Minibinder design against a Flavobacteriales copper-binding protein

A loop methionine, with its flexible, water-avoiding side chain, is the landmark of this site on a copper-binding protein from Flavobacteriales. The binder is a helical miniprotein of 64 residues. All structures and binding effects here come from computer prediction, with no laboratory measurement behind them.

Target sequence, possibly one domain of the protein: MTTKFILPAICFLLLCSCTMKPEAINYGKAHCHFCEMTIVDQNHASFYRTKKGKQFNFDSIECMINELKSQDEKSLSVIQVAHFGTSNQFMDAKTSSYLVSSAIKSPMGENLSAFGTLAEAQKMQSENGGEIFTWQEIIEKIKN

Starting binder: DEEEKEIEILYKEYRKILRLIRKLEEKGDEEDEKILEILKEIAKIMRERLEDYRRRKAEEEKQQ

In silico complex, binder last:
Amino acid sequence: MTTKFILPAICFLLLCSCTMKPEAINYGKAHCHFCEMTIVDQNHASFYRTKKGKQFNFDSIECMINELKSQDEKSLSVIQVAHFGTSNQFMDAKTSSYLVSSAIKSPMGENLSAFGTLAEAQKMQSENGGEIFTWQEIIEKIKN
Amino acid sequence: DEEEKEIEILYKEYRKILRLIRKLEEKGDEEDEKILEILKEIAKIMRERLEDYRRRKAEEEKQQ
């Protein structure tokens, strides 16, 4: 056993970077796991993945929140929401900022959209009206 | 638009029905089995109407 063979093996292992990426939502064909409606709106979609690697898709953030009520959160690895206005950009639900505005319609009628920062949500609020929520606040709003 | 307002109401009522179905399923009382069956049929009718509305609006936009 020589140090020459150990160094190449370590470098080879470091080059095998596997990143687990979310499965793409098949818009127009995939169905919401909560309401069973066809997922078509890229600006309001959401999903979670279990620690076992299964992904469940939703046509709106409020549909996902309703499903989360009956799920063991310890069994989930990621919970993600679409960035409003950017195709195929998903963000961590727990750190996103949320706007409820009658000027921005959503598929299930709560008119709930997500943004990457509070500043983005405030800009949209100033342009469209509405109320801003954190993740914890929007969960409580939808629960009731 | 009158139809748009009616559809917004239908979405809200559909969500309420789905939440009620979930609550009754989690409770698991045998007495609720007939009510659950009826609620699920109502939910199916509401869902079909909402999907028809989405399909119709998508077709109208293509022709404008």

In the starting model, binder helix 1 lies along the target's Phe34, Cys35 and Met108, while helix 2 covers Glu36, Met37 and Thr38. Replacements are always in the binder, and the partners they touch belong to the target. Each mutant is made from and compared with the reference, the best design so far.

Mutant 1. Lysine 5 goes to glutamate in helix 1, and glutamate 41 to alanine in helix 2. Neither original residue has a lasting target contact. Computed binding is essentially unchanged, and the starting design remains the reference. The new side chains also stay clear of the target, which probably explains the tolerance.

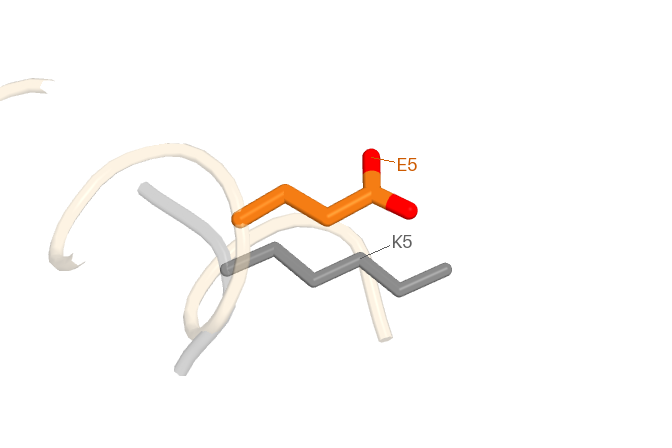
Lysine 5 to glutamate, with the old side chain gray and the new one orange; target residues, blue in close-ups, are too distant to appear. Here and below, any dashes link polar atoms that lie close in one sampled model; the text goes by what most predictions agree on, which may be fewer bonds.

Mutant 2. The replacements are glutamate 8 to isoleucine and arginine 47 to proline. Glu8 forms a salt bridge with Lys105, while Arg47 forms one with Glu36 and rests against Met37. The mutant comes out behind in the prediction, with no reliable placement on the target. Both charges are gone, and proline may also distort helix 2.

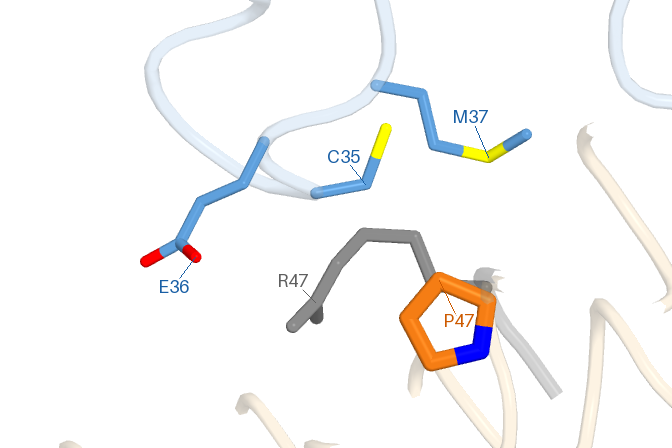
Arginine 47 to proline, beside target Cys35, Glu36 and Met37.

Mutant 3. Glutamate 4 to arginine is paired with glutamate 51 to tyrosine. Glu4 only grazes Lys105, whereas Glu51 touches Met37 and hydrogen-bonds to the backbone and side chain of Thr38. Computed binding goes down sharply, and the complex becomes uncertain. A bulky ring may be unable to reproduce the Thr38 bonds, though Arg4 could also repel Lys105.

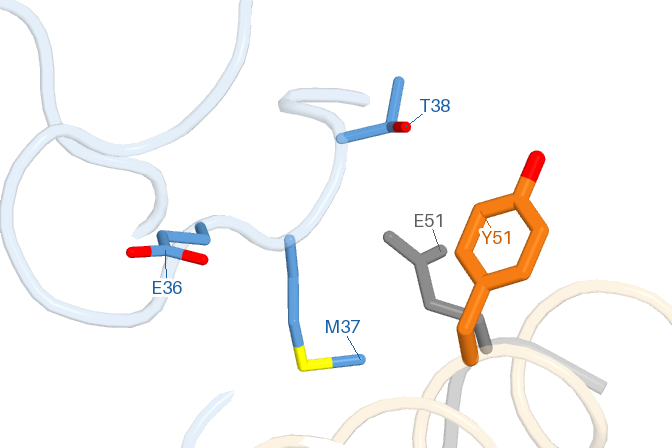
Glutamate 51 to tyrosine, near target Glu36, Met37 and Thr38.

Mutant 4. Arginine 47 to phenylalanine accompanies glutamate 51 to tyrosine, altering the residues that face Glu36, Met37 and Thr38. The predicted loss is large, and no dependable pose emerges. Tyr51 is shared with mutant 3, which casts suspicion on it without isolating it. This loop's polar groups may be poorly served by aromatic rings.

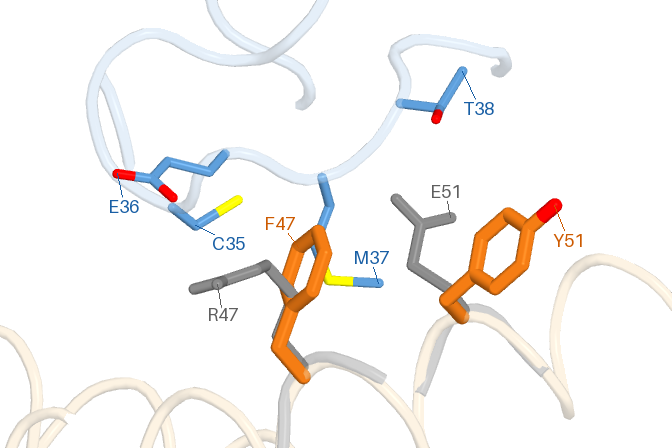
Arginine 47 to phenylalanine and glutamate 51 to tyrosine, overlaid on the reference pose by target Cys35 to Thr38.

Mutant 5. Arginine 15 goes to glutamate and glutamate 51 to aspartate. Arg15 lies against Met108, hydrogen-bonds to its backbone and pairs with Glu110; Glu51 holds Thr38. The prediction is about level, so the reference stands. Asp51 keeps the Thr38 bonds. Glu15 sits near the like charge of Glu110 but hydrogen-bonds to Asn66, and binder Arg54 gains contact with Val40, perhaps offsetting what is lost.

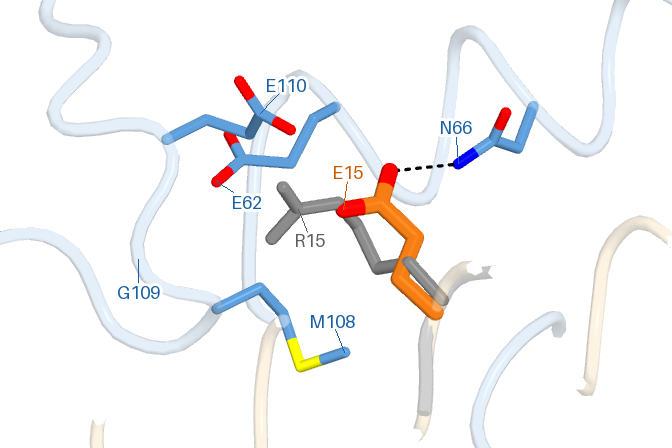
Arginine 15 to glutamate, among target Glu62, Asn66, Met108 and Glu110.

Mutant 6. The replacements are tyrosine 14 to tryptophan and arginine 19 to glutamate. Tyr14 nestles among Cys35, Met37 and Met108 and hydrogen-bonds to the Cys35 backbone. Arg19 touches Asn66, close to the positive Lys69. By the model, this mutant is much less likely to bind, and its position is unresolved. Tryptophan may be too large here, outweighing any relief of repulsion from Lys69.

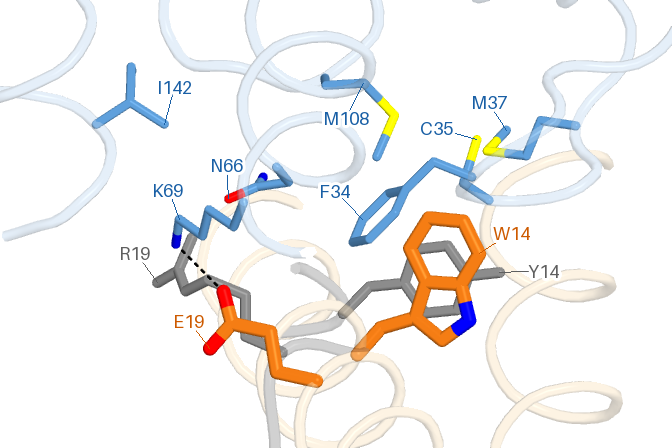
Tyrosine 14 to tryptophan and arginine 19 to glutamate, with target Cys35, Met37, Asn66, Lys69 and Met108.

Mutant 7. Leucine 18 to glutamate comes with glutamate 51 to glutamine. Leu18 covers Phe34 and Cys35, and Glu51 bonds to Thr38. A large predicted loss follows, without a trustworthy complex. Putting a charge against a hydrophobic patch is probably costly, and neutral glutamine may accept hydrogen bonds less strongly than a carboxylate.

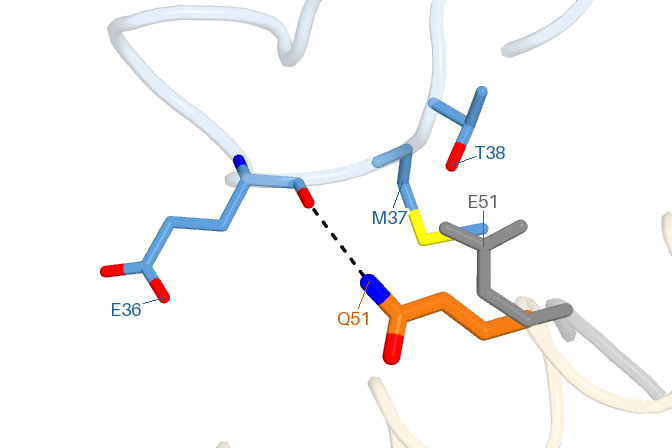
Glutamate 51 to glutamine, facing target Glu36, Met37 and Thr38.

Mutant 8. Glutamate 51, the partner of Thr38, goes to aspartate, and arginine 54 to glutamine. Arg54 touches Met37, hydrogen-bonds to the Thr38 and Pro107 backbones and forms a salt bridge with Asp59. Computed binding goes down, and the model cannot settle on a pose. Since Asp51 is tolerated in mutant 5, losing arginine's reach and charge is the likelier cause.

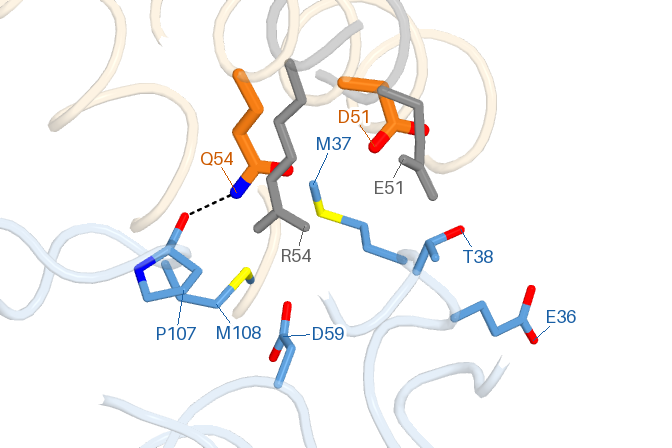
Arginine 54 to glutamine and glutamate 51 to aspartate, near target Met37, Thr38, Asp59 and Pro107.

Mutant 9. Tyrosine 11 goes to leucine and alanine 43 to lysine. Tyr11 touches Met37, Pro107 and Met108 and hydrogen-bonds to the Pro107 backbone, while Ala43 has no stable partner. The predicted gain is large, and this becomes the reference. Leu11 touches only Met108, Lys43 forms a salt bridge with Glu36, and binder Arg19 no longer sits near Lys69. Better charge pairing or an easier fit for the smaller leucine could be responsible; their shares cannot be separated.

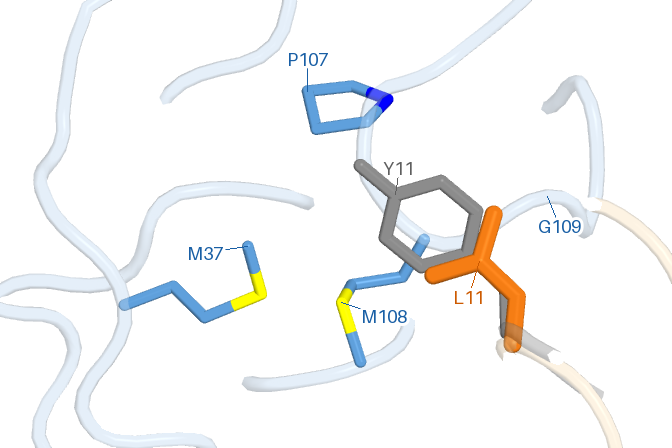
Tyrosine 11 to leucine, beside target Met37, Pro107, Met108 and Gly109.

Mutant 10. The replacements are tyrosine 14 to phenylalanine and arginine 22 to alanine. In the reference, Tyr14 bonds to the Cys35 backbone and touches Met37 and Met108. Arg22 touches Phe34, pairs with Glu67 and hydrogen-bonds to Ser70. The mutant comes out ahead in the prediction and takes over as reference, carrying Leu11 and Lys43 forward. Phe14 fits against Cys35 and both methionines, Ala22 still touches Phe34, and binder Arg47 loses its Glu36 salt bridge. A wholly nonpolar ring may suit these sulfur-bearing neighbors, though Ala22, which favors helices, could also contribute.

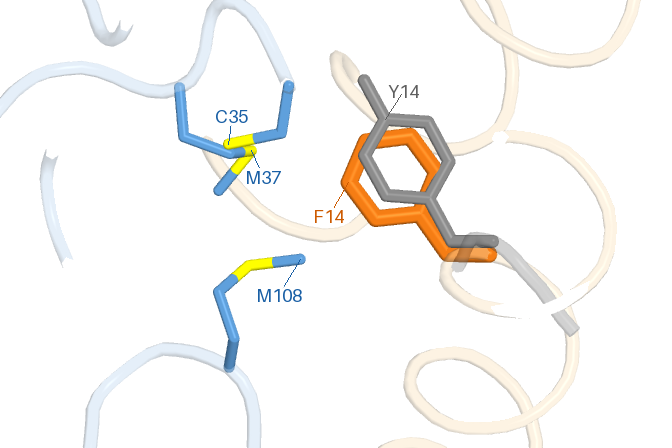
Tyrosine 14 to phenylalanine, among target Cys35, Met37 and Met108.

Mutant 11. Lysine 34 goes to glutamate and glutamate 41 to alanine, both at helix 2 positions without a steady target partner. Computed binding hardly moves, and the reference is kept. Neither replacement creates a contact, consistent with these positions lying outside the interface.

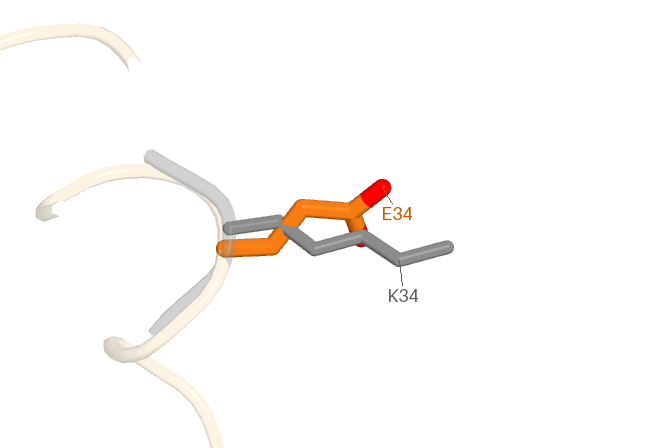
Lysine 34 to glutamate, with no target residue near enough to draw.

Mutant 12. Phenylalanine 14 to tryptophan joins arginine 54 to phenylalanine. Phe14 meets Cys35, Met37 and Met108; Arg54 now touches Met37 and Pro107 and bonds to the Pro107 backbone. The mutant falls far behind in the prediction. Trp14 loses Met37, and Phe54 retains only Met37. Both poor ring fit and the missing hydrogen bond are plausible causes.

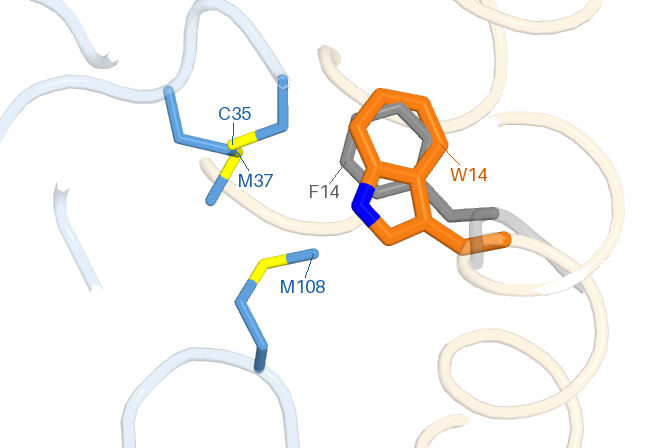
Phenylalanine 14 to tryptophan, beside target Cys35, Met37 and Met108.

Mutant 13. Leucine 11 goes to isoleucine and arginine 15 to proline. Both originals lie against Met108, and Arg15 also bonds to its backbone and pairs with Glu110. Computed binding drops steeply. Ile11 merely brushes Met108 and Gly109, while Pro15 touches Met108 without the polar bonds. Because mutant 5 manages without Arg15, helix distortion by proline or the looser fit of isoleucine seems more likely than lost charge alone.

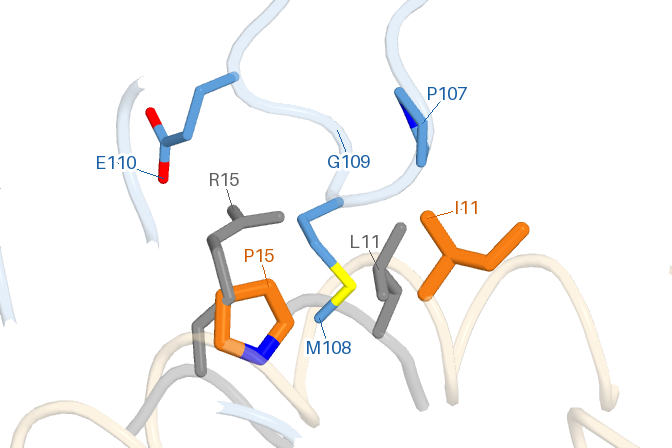
Arginine 15 to proline and leucine 11 to isoleucine, along target Pro107 to Glu110.

Mutant 14. Lysine 34 to glutamate is combined with glutamate 60 to arginine. Neither original engages the target consistently. There is no clear predicted gain or loss, so the reference stays. The new residues also lack partners, suggesting that charge matters little at these positions.

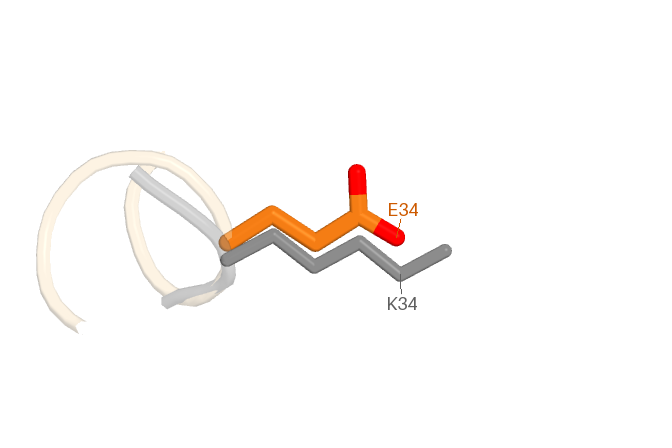
Lysine 34 to glutamate, with the target too far away to appear.

Mutant 15. Arginine 15, which engages Met108 and Glu110, goes to histidine, and leucine 18, on Phe34 and Cys35, to methionine. The model finds binding much less likely. His15 leaves Met108, touches Glu62 and Glu110 and hydrogen-bonds to Asn66. Met18 keeps leucine's partners, and binder Arg19 gains a bond to the Ile142 backbone. Glu15 in mutant 5 also trades Met108 for Asn66, so the contacts do not readily explain this loss.

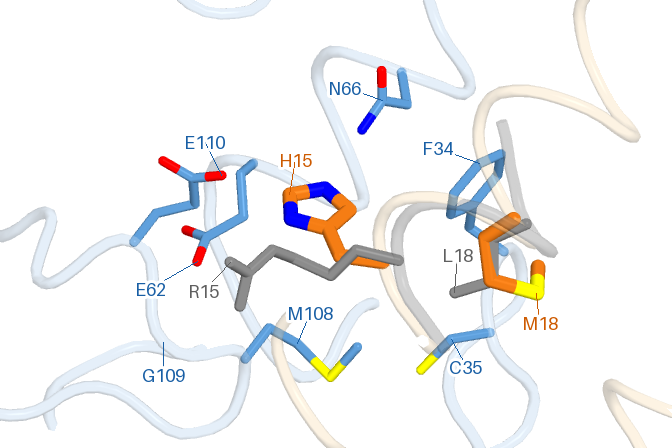
Arginine 15 to histidine and leucine 18 to methionine, near target Phe34, Cys35, Asn66, Met108 and Glu110.

Mutant 16. The replacements are phenylalanine 14 to leucine and arginine 54 to lysine. Phe14 spans Cys35, Met37 and Met108, while Arg54 links Met37 and Pro107. The result is a large predicted loss, although binder Arg47 regains its Glu36 salt bridge. Leu14 reaches only Met108, and Lys54 keeps Met37 and the Pro107 backbone bond but makes no other contact with Pro107. Both slimmer side chains probably leave the surface less well filled.

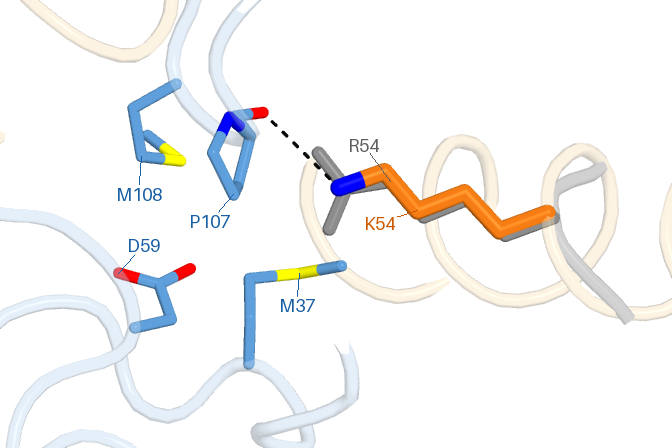
Arginine 54 to lysine, with target Met37, Asp59, Pro107 and Met108.

Mutant 17. Leucine 11, on Met108, goes to phenylalanine, and glutamate 51, on Met37 and Thr38, to asparagine. Computed binding goes down markedly. Phe11 adds Met37 and Pro107, and binder Arg54 picks up Thr38, Val40 and Asp59, so extra contacts are no guarantee. Asn51 keeps the Thr38 backbone bond but loses the side-chain one. That loss may matter, as may the return of a ring at position 11.

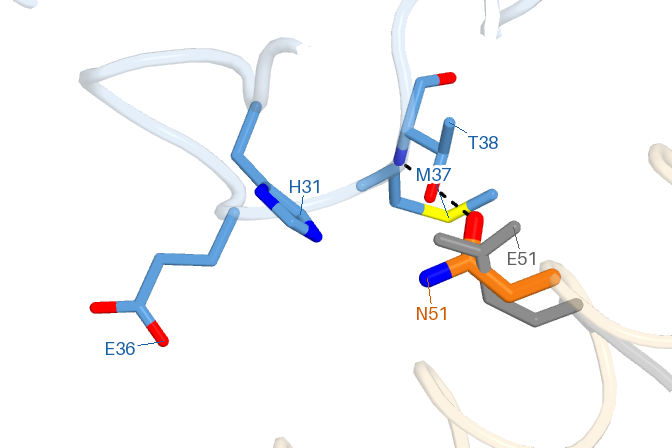
Glutamate 51 to asparagine, near target His31, Glu36, Met37 and Thr38.

Mutant 18. Leucine 11 to methionine is paired with arginine 54 to tyrosine. Leu11 touches Met108, and Arg54 holds Met37 and Pro107. This design comes out behind in the prediction. Met11 preserves the Met108 contact, whereas Tyr54 keeps only Met37, making the loss of Pro107 the more evident explanation.

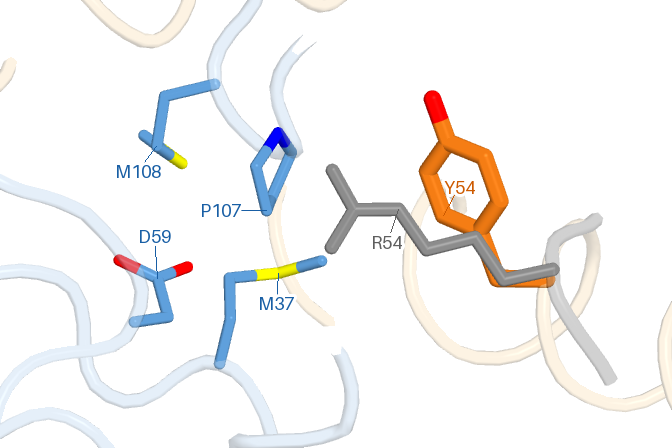
Arginine 54 to tyrosine, beside target Met37, Asp59, Pro107 and Met108.

Mutant 19. Arginine 15 goes to proline and leucine 18 to tyrosine, where the originals engage Met108 and Glu110, and Phe34 and Cys35, respectively. The predicted loss is large, with no credible docking arrangement. Proline may disrupt helix 1, and tyrosine may crowd Phe34.

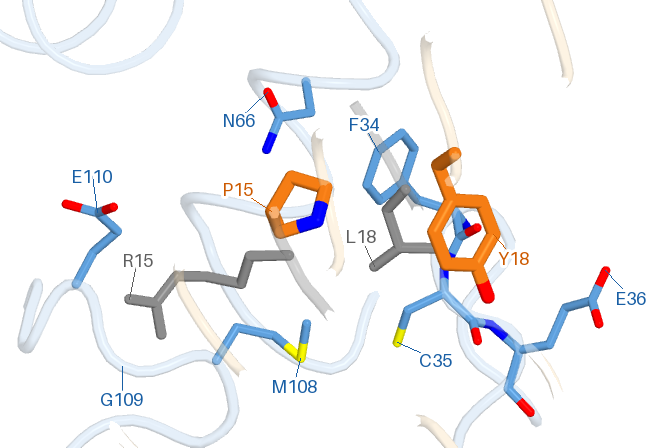
Leucine 18 to tyrosine and arginine 15 to proline, near target Phe34, Cys35, Met108 and Glu110.

The best design overall is mutant 10, which differs from the start by Leu11, Phe14, Ala22 and Lys43. It comes out far ahead of the start in the prediction, and its interface is modelled with confidence.

Final binder: DEEEKEIEILLKEFRKILRLIAKLEEKGDEEDEKILEILKEIKKIMRERLEDYRRRKAEEEKQQ

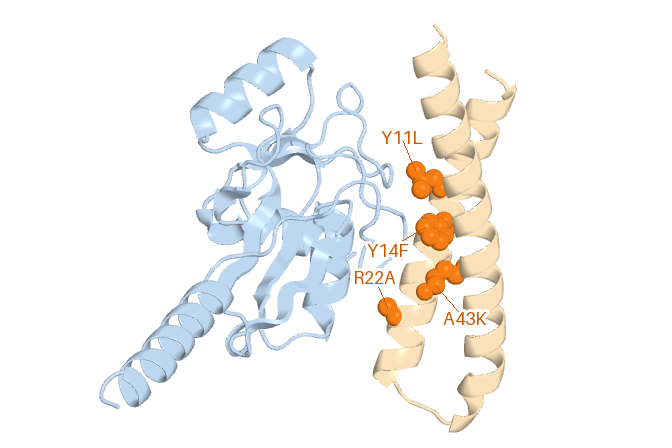
The final complex, with the target pale blue, the binder pale orange and side chains that differ from the start as orange spheres.

Since every mutant carries paired replacements, preferences at single positions remain inferences. The predictions favor a closely fitted nonpolar face on binder helix 1: Leu11 against target Met108, Phe14 among Cys35, Met37 and Met108, and Leu18 and Ala22 against Phe34. Binder Arg15 complements Glu110, although glutamate is tolerated there alongside Asp51.

On helix 2, the predictions favor Arg47 and Leu50 covering target Met37, a positive Lys43 facing Glu36, a carboxylate at 51 to hold Thr38, and arginine at 54 to reach Pro107. They disfavor designs with proline in either helix, tryptophan or leucine at 14, a charge or ring at 18, a neutral residue at 51, or a ring at 47 or 54. The replacements tried at binder positions 5, 34, 41 and 60 make little computed difference.